# Reshaping a nanobody against succinate dehydrogenase

The target is succinate dehydrogenase from Paracoccaceae, possibly a single domain of it: MRALVSIVALTGLCACQMSAPLQQSAEEAARGQAKTVVNTVVESKMPGLNAAPVTDCIIDNASMNEVFTIAKAAVTGIDDSTVSTVMDIAKRPDTVTCIAKNKLGLN

The starting nanobody is: QVQLVESGGGLVQPGGRLRLSCAASGFTNGIGISQWYRQSPGTERELVAAILGFGAVLDYGDSVKGRFTISRDNAKTTVYLEMNSLKPEDTATYYCSAESRSRTYWGRGTQVTVSS

Predicted starting complex, target first:
């Protein structure tokens, strides 16, 4: 009986806590995986562009949830929903501005 | 053989309209960026508008923003420049440009003259 309260507290702490360093490491790993996926989509759907700077602009303007969703495709495979997500981010004004700065040297 | 051919230039009155077309052919690896540039005698070539191959507009030159619109036909490799509210200062040779796999290609240009 006396150990029940302690077990519940320990179980709750272990099950629910995610430290800031662990979350930051997961986010960095997800960005790396997403970068590979995004680069593949850019090469396929945007032929004629140099993919690396476009990929960076897309990743930089994606939400963290979008980054994790895209990163999963590195394991599960790229499907139409992955392509749609990448293309939607690419069309955002902030992403297009990023691409313009890197490709055109706009004054 | 890669070719960019501009058309639609001509003489127009101030306040008038023109639509320029740039027909692309021979691009087996697709077009990443399409652009319109213009140049008047004695000046440097300046960017007018740019569009990505998937249809997102990159930018417009400050002097044409709000008056000119770049677009493309997704079914054809044709890029357009709709020019409204034309001014004498818009008088120039207009060049189509395309970038494909880090190579830049240019058309021969089409003359636009805005004069009373």
């Amino acid at each position: 009986m006396r150990a029940l309260v302690s077990i519940v507290a320990l179980t709750g702490l272990c099950a629910c806590q995610m430290s800031a360093p662990l979350q930051q490491s997961a986010e960095e790993a997800a960005r790396g995986q997403a970068k590979t996926v995004v680069n593949t989509v850019v090469e396929s759907k945007m032929p004629g562009l140099n993919a690396a700077p476009v990929t960076d602009c897309i990743i930089d303007n994606a939400s963290m949830n979008e980054v994790f969703t895209i990163a999963k495709a590195a394991v599960t495979g790229i499907d139409d929903s992955t392509v749609s997500t990448v293309m939607d981010i690419a069309k955002r004004p902030d992403t297009v501005t990023c691409i313009a700065k890197n490709k055109l040297g706009l004054n | 053989q890669v070719q960019l051919v501009e058309s639609g230039g001509g003489l127009v009155q101030p306040g008038g309209r023109l639509r320029l077309s740039c027909a692309a052919s021979g691009f087996t690896n697709g077009i990443g960026i399409s652009q319109w540039y213009r140049q008047s005698p004695g000046t440097e070539r300046e960017l007018v508008a740019a569009i990505l191959g998937f249809g997102a507009v990159l930018d417009y030159g400050d002097s044409v923003k709000g008056r000119f619109t770049i677009s493309r036909d997704n079914a054809k490799t044709t890029v357009y420049l709709e020019m409204n509210s034309l001014k004498p200062e818009d008088t120039a040779t207009y060049y189509c440009s395309a970038e494909s796999r880090s190579r830049t290609y240019w058309g021969r240009g089409t003359q636009v003259t805005v004069s009373s």

The site combines a target loop, Met46 to Asn50, with a largely helical stretch from Met87 to Lys101 and the tail that follows. Initially, the nanobody's CDR2 supplies hydrophobic contacts through Leu52, Phe54 and Leu58. Its Asn29 and Arg101 make backbone hydrogen bonds to target Gly48, and its Glu99 forms a salt bridge with target Lys103.

Numbering is sequential along each chain, with no antibody scheme. Every structure here, and every gain, loss or tie, is computed rather than measured.

## 1. I31V

This CDR1 mutant ties with the starting design in silico. Isoleucine only grazes target Pro47, and valine, one carbon smaller, grazes Pro47 and Gly48. Neither engages the loop much, and Ile31 stays.

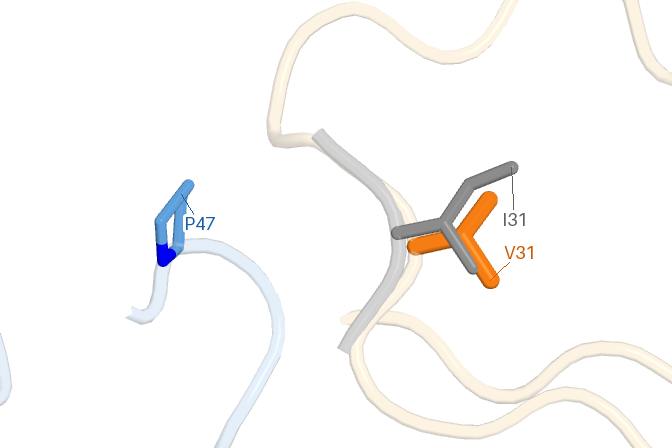
I31V beside target Pro47, with the old side chain gray, the new one orange and the target blue. Throughout, dashed lines are the polar contacts of just the one model drawn; some don't hold up in repeat predictions, and the text doesn't count them.

## 2. L58G

L58G, in CDR2, outperforms the starting design in silico. Leucine lay against target Ile99, Ala100 and Leu104, whereas glycine sits lightly by Pro93, Val96 and Thr97 in a shifted pose. Binder Ile33 and Gln35 gain contact with target Ala100, while binder Asn29 loses its backbone bond. Removing the side chain may let the nanobody settle better against the helix. This mutant becomes the working design.

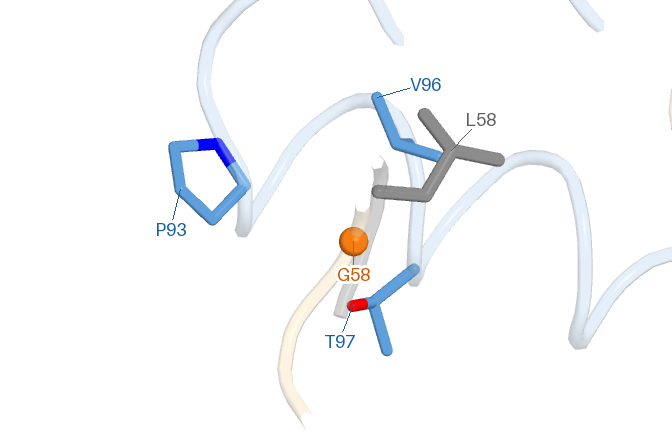
L58G near target Pro93, Val96 and Thr97, with the old binder laid onto the new pose.

## 3. G30S + I33L + E99R

Together, these outperform the working design in silico. In CDR1, Ser30 meets target Pro47, while Leu33 keeps only Ala100 of isoleucine's target partners. In CDR3, Glu99 rested against target Leu49 and Lys103; Arg99 instead hydrogen-bonds to the backbone of Ile99, Ala100 and Asn102.

Arginine suits the exposed carbonyls at a helix's end, though this mutant cannot apportion the credit. All three replacements carry forward.

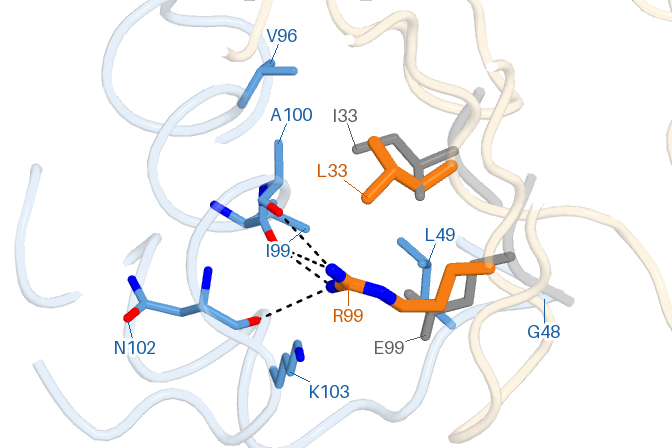
E99R and I33L with target residues including Ile99, Ala100, Asn102 and Lys103.

## 4. S100V

S100V makes no appreciable difference in silico. Serine and valine both just brush target Gly48, so the added hydrophobic surface in CDR3 seems to go unused. Ser100 remains.

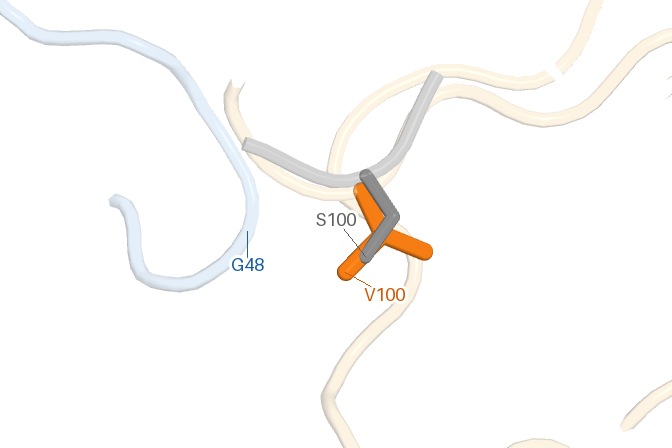
S100V beside target Gly48.

## 5. A56F

This CDR2 mutant underperforms severely in silico. Ala56 nestles against target Lys91, but with phenylalanine the nanobody cannot be placed reliably. A ring may be too large for a space that suits a methyl group, and alanine is retained.

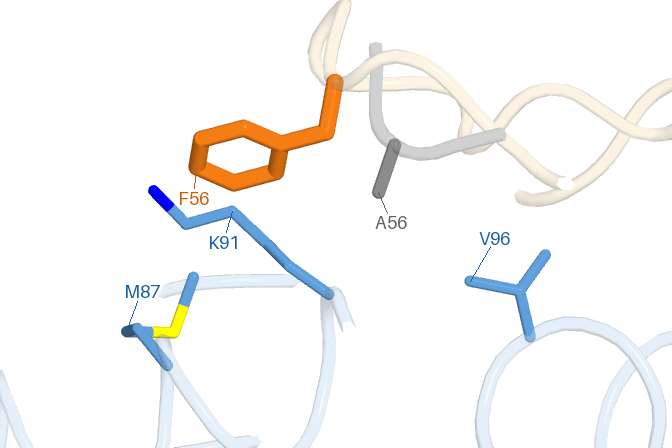
A56F with target Met87, Lys91 and Val96.

## 6. S102R

With S102R, the nanobody outperforms the working design in silico. Serine hardly reached target Asn50. Arginine lies against it and hydrogen-bonds to the backbone of target Gly105, while its own backbone pairs with that of Asn107. The longer residue appears to tie CDR3 to both loop and tail.

Binder Arg99 also gains contact with target Leu106, though it now sits near the like charge of Lys103. Arg102 is kept.

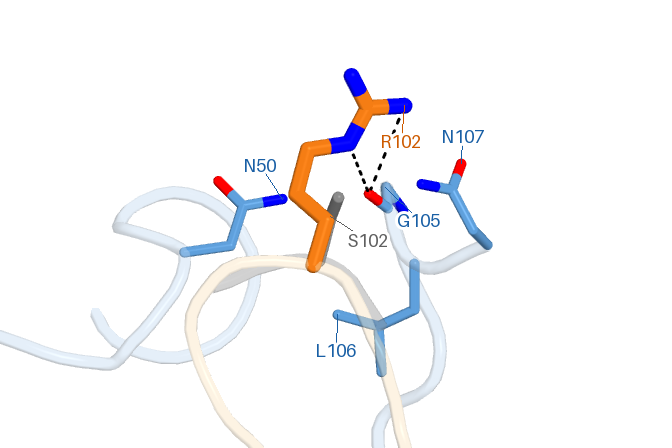
S102R with target Asn50, Gly105, Leu106 and Asn107.

## 7. G53S + F54I + R103T + T104E

This combination outperforms the working design in silico. In CDR2, position 53 still has no lasting contact, and Ile54 covers the same target residues as phenylalanine: Met46, Met87 and Lys91. In CDR3, position 103 remains peripheral, but Glu104 forms a salt bridge with target Lys103 and leans on Leu106, which threonine only skimmed. Framework Tyr37 also gains a hydrogen bond to that lysine.

Charge pairing is a plausible contributor, although no replacement is isolated. All four join the working design.

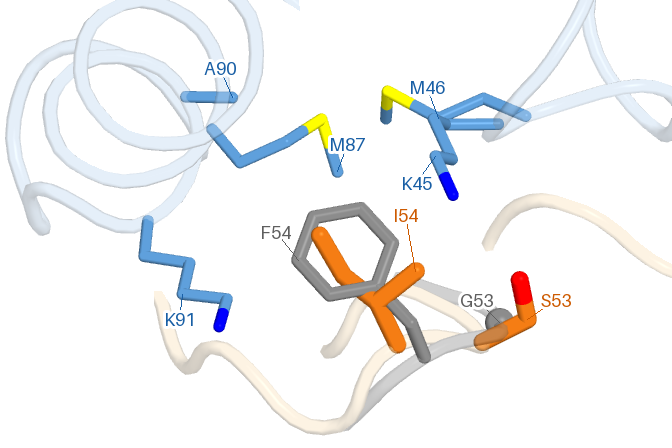
F54I and G53S with target residues including Met46, Met87 and Lys91.

## 8. I54K + A56G + R99V

In silico, this mutant underperforms and is set aside. Of isoleucine's three target partners, Lys54 retains only Met87, and Gly56 loosens the contact with target Lys91. Val99 touches target Leu49 and Lys103, but its side chain cannot make arginine's hydrogen bonds. Binder Arg102 loses its bonds to the tail too. Any of these losses could matter.

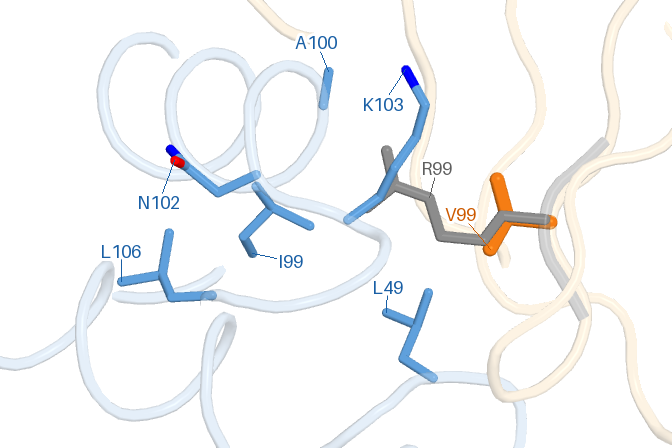
R99V with target residues including Leu49, Ile99, Ala100 and Asn102.

## 9. S100L

S100L comes out level with the working design in silico. Leucine makes fuller contact with target Gly48 than serine does, but binder Leu52 parts from target Met46, and binder Arg99 from target Leu49. These changes may cancel, and serine stays.

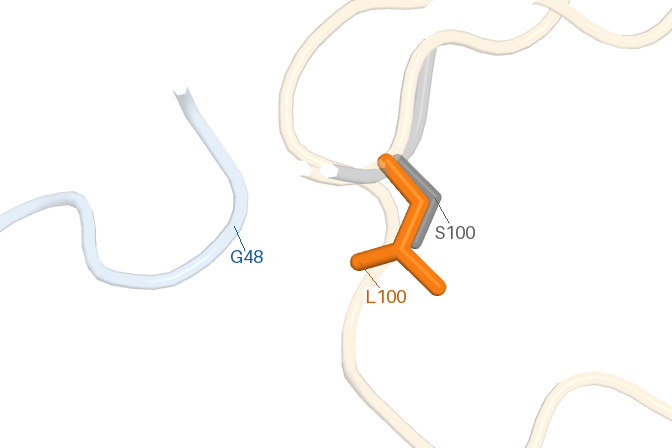
S100L next to target Gly48.

## 10. G32N + A56G + G58A + R102G

These replacements underperform by a wide margin in silico and are dropped. They add side chains at two binder glycines lying near the target, remove the methyl group facing target Lys91 and delete the arginine that reaches the tail. No dependable pose emerges, so contacts cannot identify the cause.

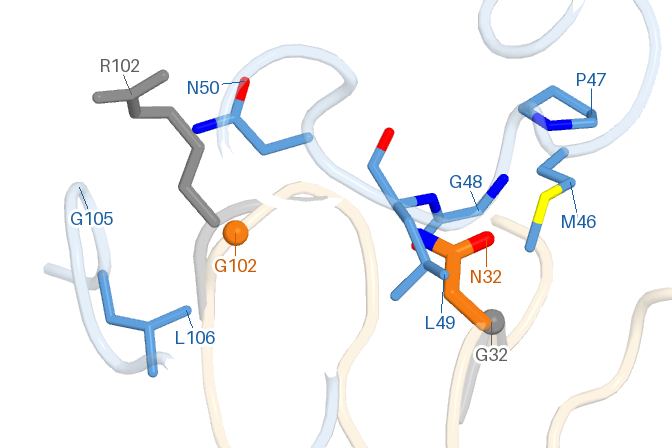
R102G and G32N laid onto the earlier design's pose, near target Gly48, Leu49, Asn50 and Gly105.

## 11. R99V

On its own, R99V underperforms in silico. The hydrogen bonds to the backbone of target Ile99, Ala100 and Asn102 disappear, as does the bond from binder Arg102 to target Gly105. Valine removes a positive charge near target Lys103, and binder Gln35 gains a hydrogen bond to that lysine, but this apparently does not compensate.

Arg99 stays. Since its loss alone is enough to hurt, mutant 8 says little about I54K or A56G.

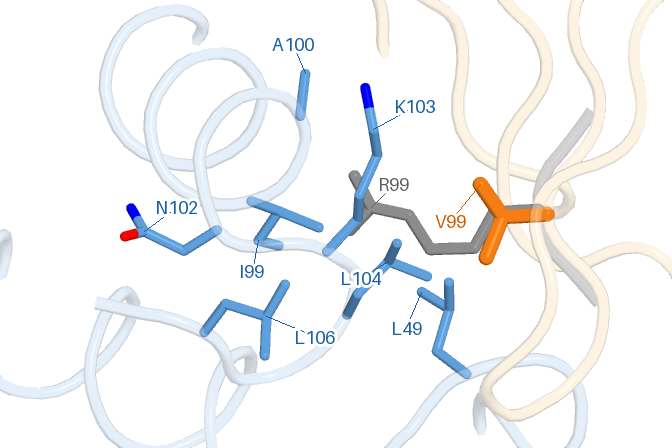
R99V amid target residues including Ile99, Ala100, Asn102 and Lys103.

## 12. G58I

The isoleucine mutant underperforms heavily in silico and is discarded. Glycine skirts target Pro93, Val96 and Thr97, while isoleucine leaves no trustworthy model of the complex. A side chain branching so near the backbone may be hard to fit beside this helix.

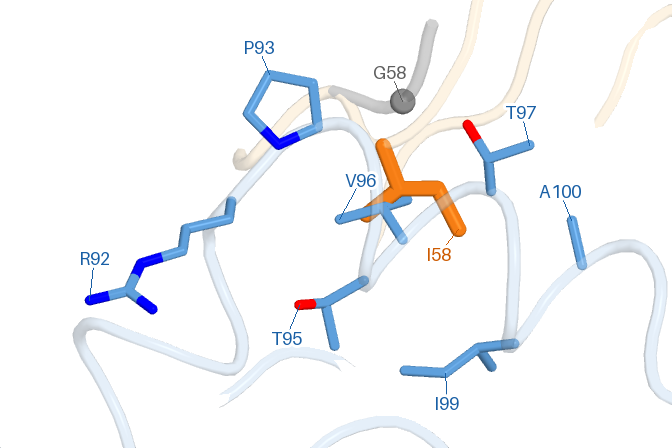
G58I laid onto the earlier design's pose, near target Pro93, Val96 and Thr97.

## 13. G58N

Asparagine at the same position matches the working design in silico. It rests against target Val96 and Thr97, and binder Asp59 gains a backbone bond to target Pro93, while binder Leu52 loses target Met46. A modest polar side chain thus seems to fit, without a clear advantage. Gly58 is retained.

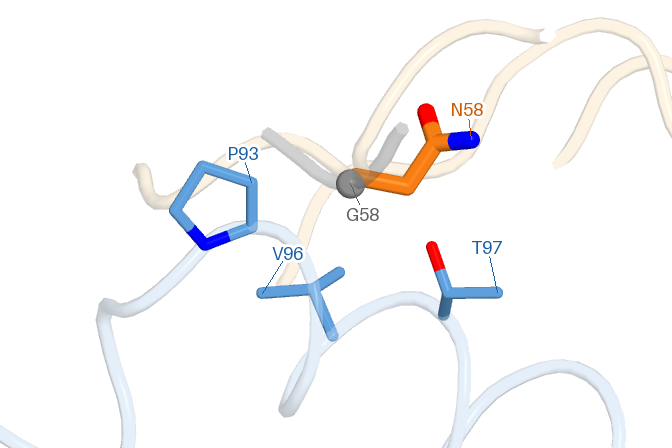
G58N with target Pro93, Val96 and Thr97.

## 14. A50G + L52V + V57T + D59I

This CDR2 mutant greatly underperforms in silico and is not kept. Binder Ala50 and Val57 had only glancing contacts, but Leu52 lay against target Met46, Val96 and Ile99, and Asp59 hydrogen-bonded to target Thr97. Shortening the leucine or losing the carboxylate could be costly, though without a credible pose the cause remains open.

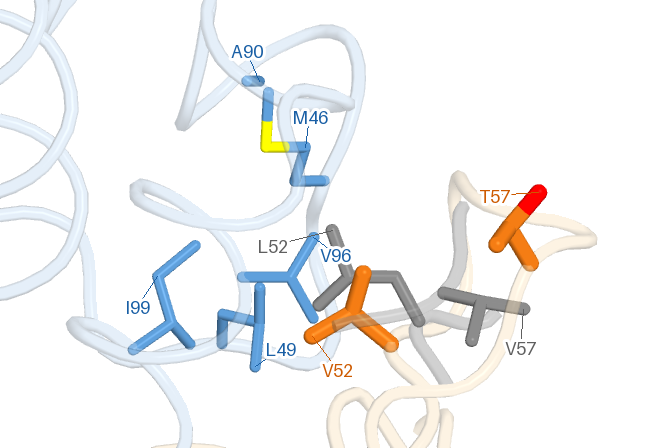
L52V and V57T with target residues including Met46, Val96 and Ile99.

## 15. R101W

In silico, R101W is a draw. Tryptophan preserves this CDR3 position's backbone bond to target Gly48 and spreads over Pro47, Gly48 and Leu49, while binder Arg99 loses its contact with that leucine. The extra surface brings no clear predicted benefit, so Arg101 remains.

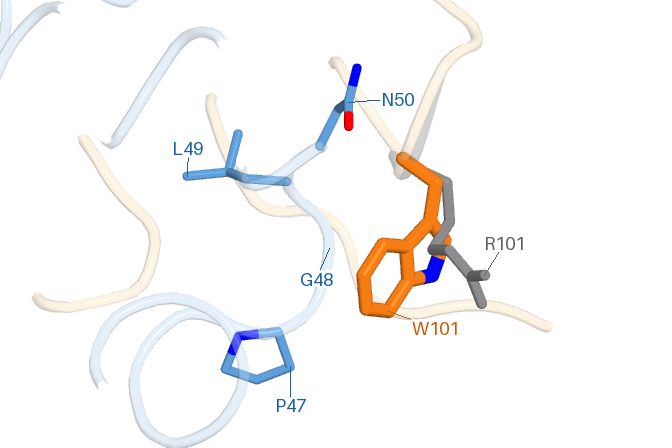
R101W beside target Pro47, Gly48, Leu49 and Asn50.

## 16. G58W

G58W sharply underperforms the working design in silico. The pose shifts, putting tryptophan against target Ala100 instead of glycine's neighbours around Val96. Binder Leu33 loses its own contact with that alanine, and framework Tyr37 and Leu47 let go of target Lys103 and Lys101, respectively. The large ring seems to lever the nanobody out of position. Glycine stays.

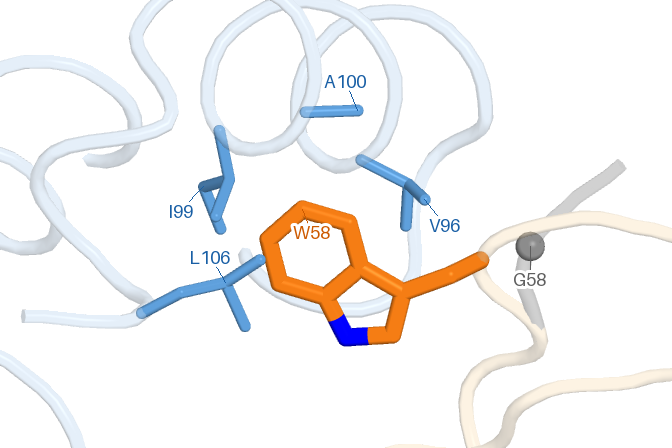
G58W with target Val96, Ile99, Ala100 and Leu106, the old binder laid onto the new pose.

## 17. G32S + L33G + D59N + R99N

The four together underperform badly in silico and are not adopted. Ser32 gains contact with target Leu49, but Gly33 gives up target Ala100. Asn59 trades one hydrogen bond to target Thr97 for one to Asp94. Asn99, much shorter than arginine, loses the bonds at the helix's end. That echoes R99V, although the blame cannot be pinned on one replacement.

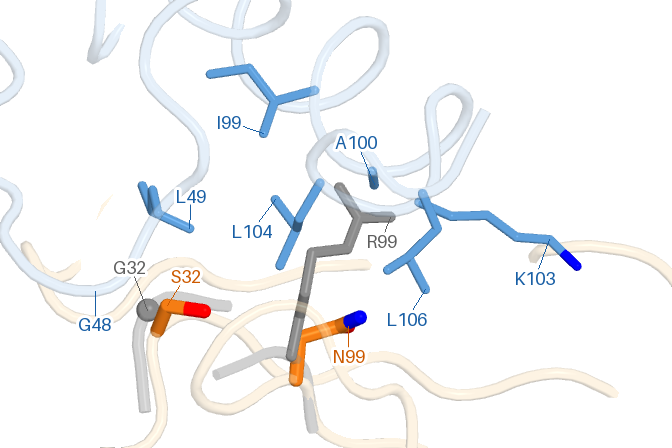
R99N and G32S with target residues including Leu49, Ile99, Ala100 and Lys103.

## What this target wants

The best design is mutant 7, carrying G30S + I33L + G53S + F54I + L58G + E99R + S102R + R103T + T104E. It far outperforms the start in silico, and its interface is predicted with confidence.

Its sequence is: QVQLVESGGGLVQPGGRLRLSCAASGFTNSIGLSQWYRQSPGTERELVAAILSIGAVGDYGDSVKGRFTISRDNAKTTVYLEMNSLKPEDTATYYCSARSRRTEYWGRGTQVTVSS

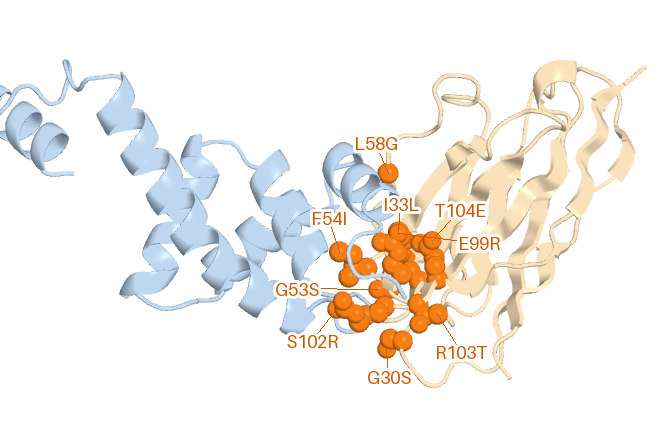
The final complex, with the target pale blue, the binder pale orange and side chains that differ from the start as orange spheres.

The predictions favor long hydrogen-bond donors in CDR3 that reach the target's backbone: Arg99 at the helix's end and Arg102 along the tail, each supported by a single-replacement comparison. An acidic residue at binder position 104 and framework Tyr37 complement target Lys103, though their separate contributions are untested.

Elsewhere, the favored design uses hydrophobic side chains. Binder Leu52 and Ile54 cover the patch around target Met46, and binder Leu33 meets target Ala100. Binder Asp59 adds hydrogen bonds to target Thr97.

Close to the helices, the predictions favor compact binder residues: alanine at 56, and glycine or asparagine at 58. They argue against bulky hydrophobic groups at either position and against trading Arg99 for a short side chain. The replacements tried at binder positions 31, 100 and 101 change little, even when they add contact with the target loop.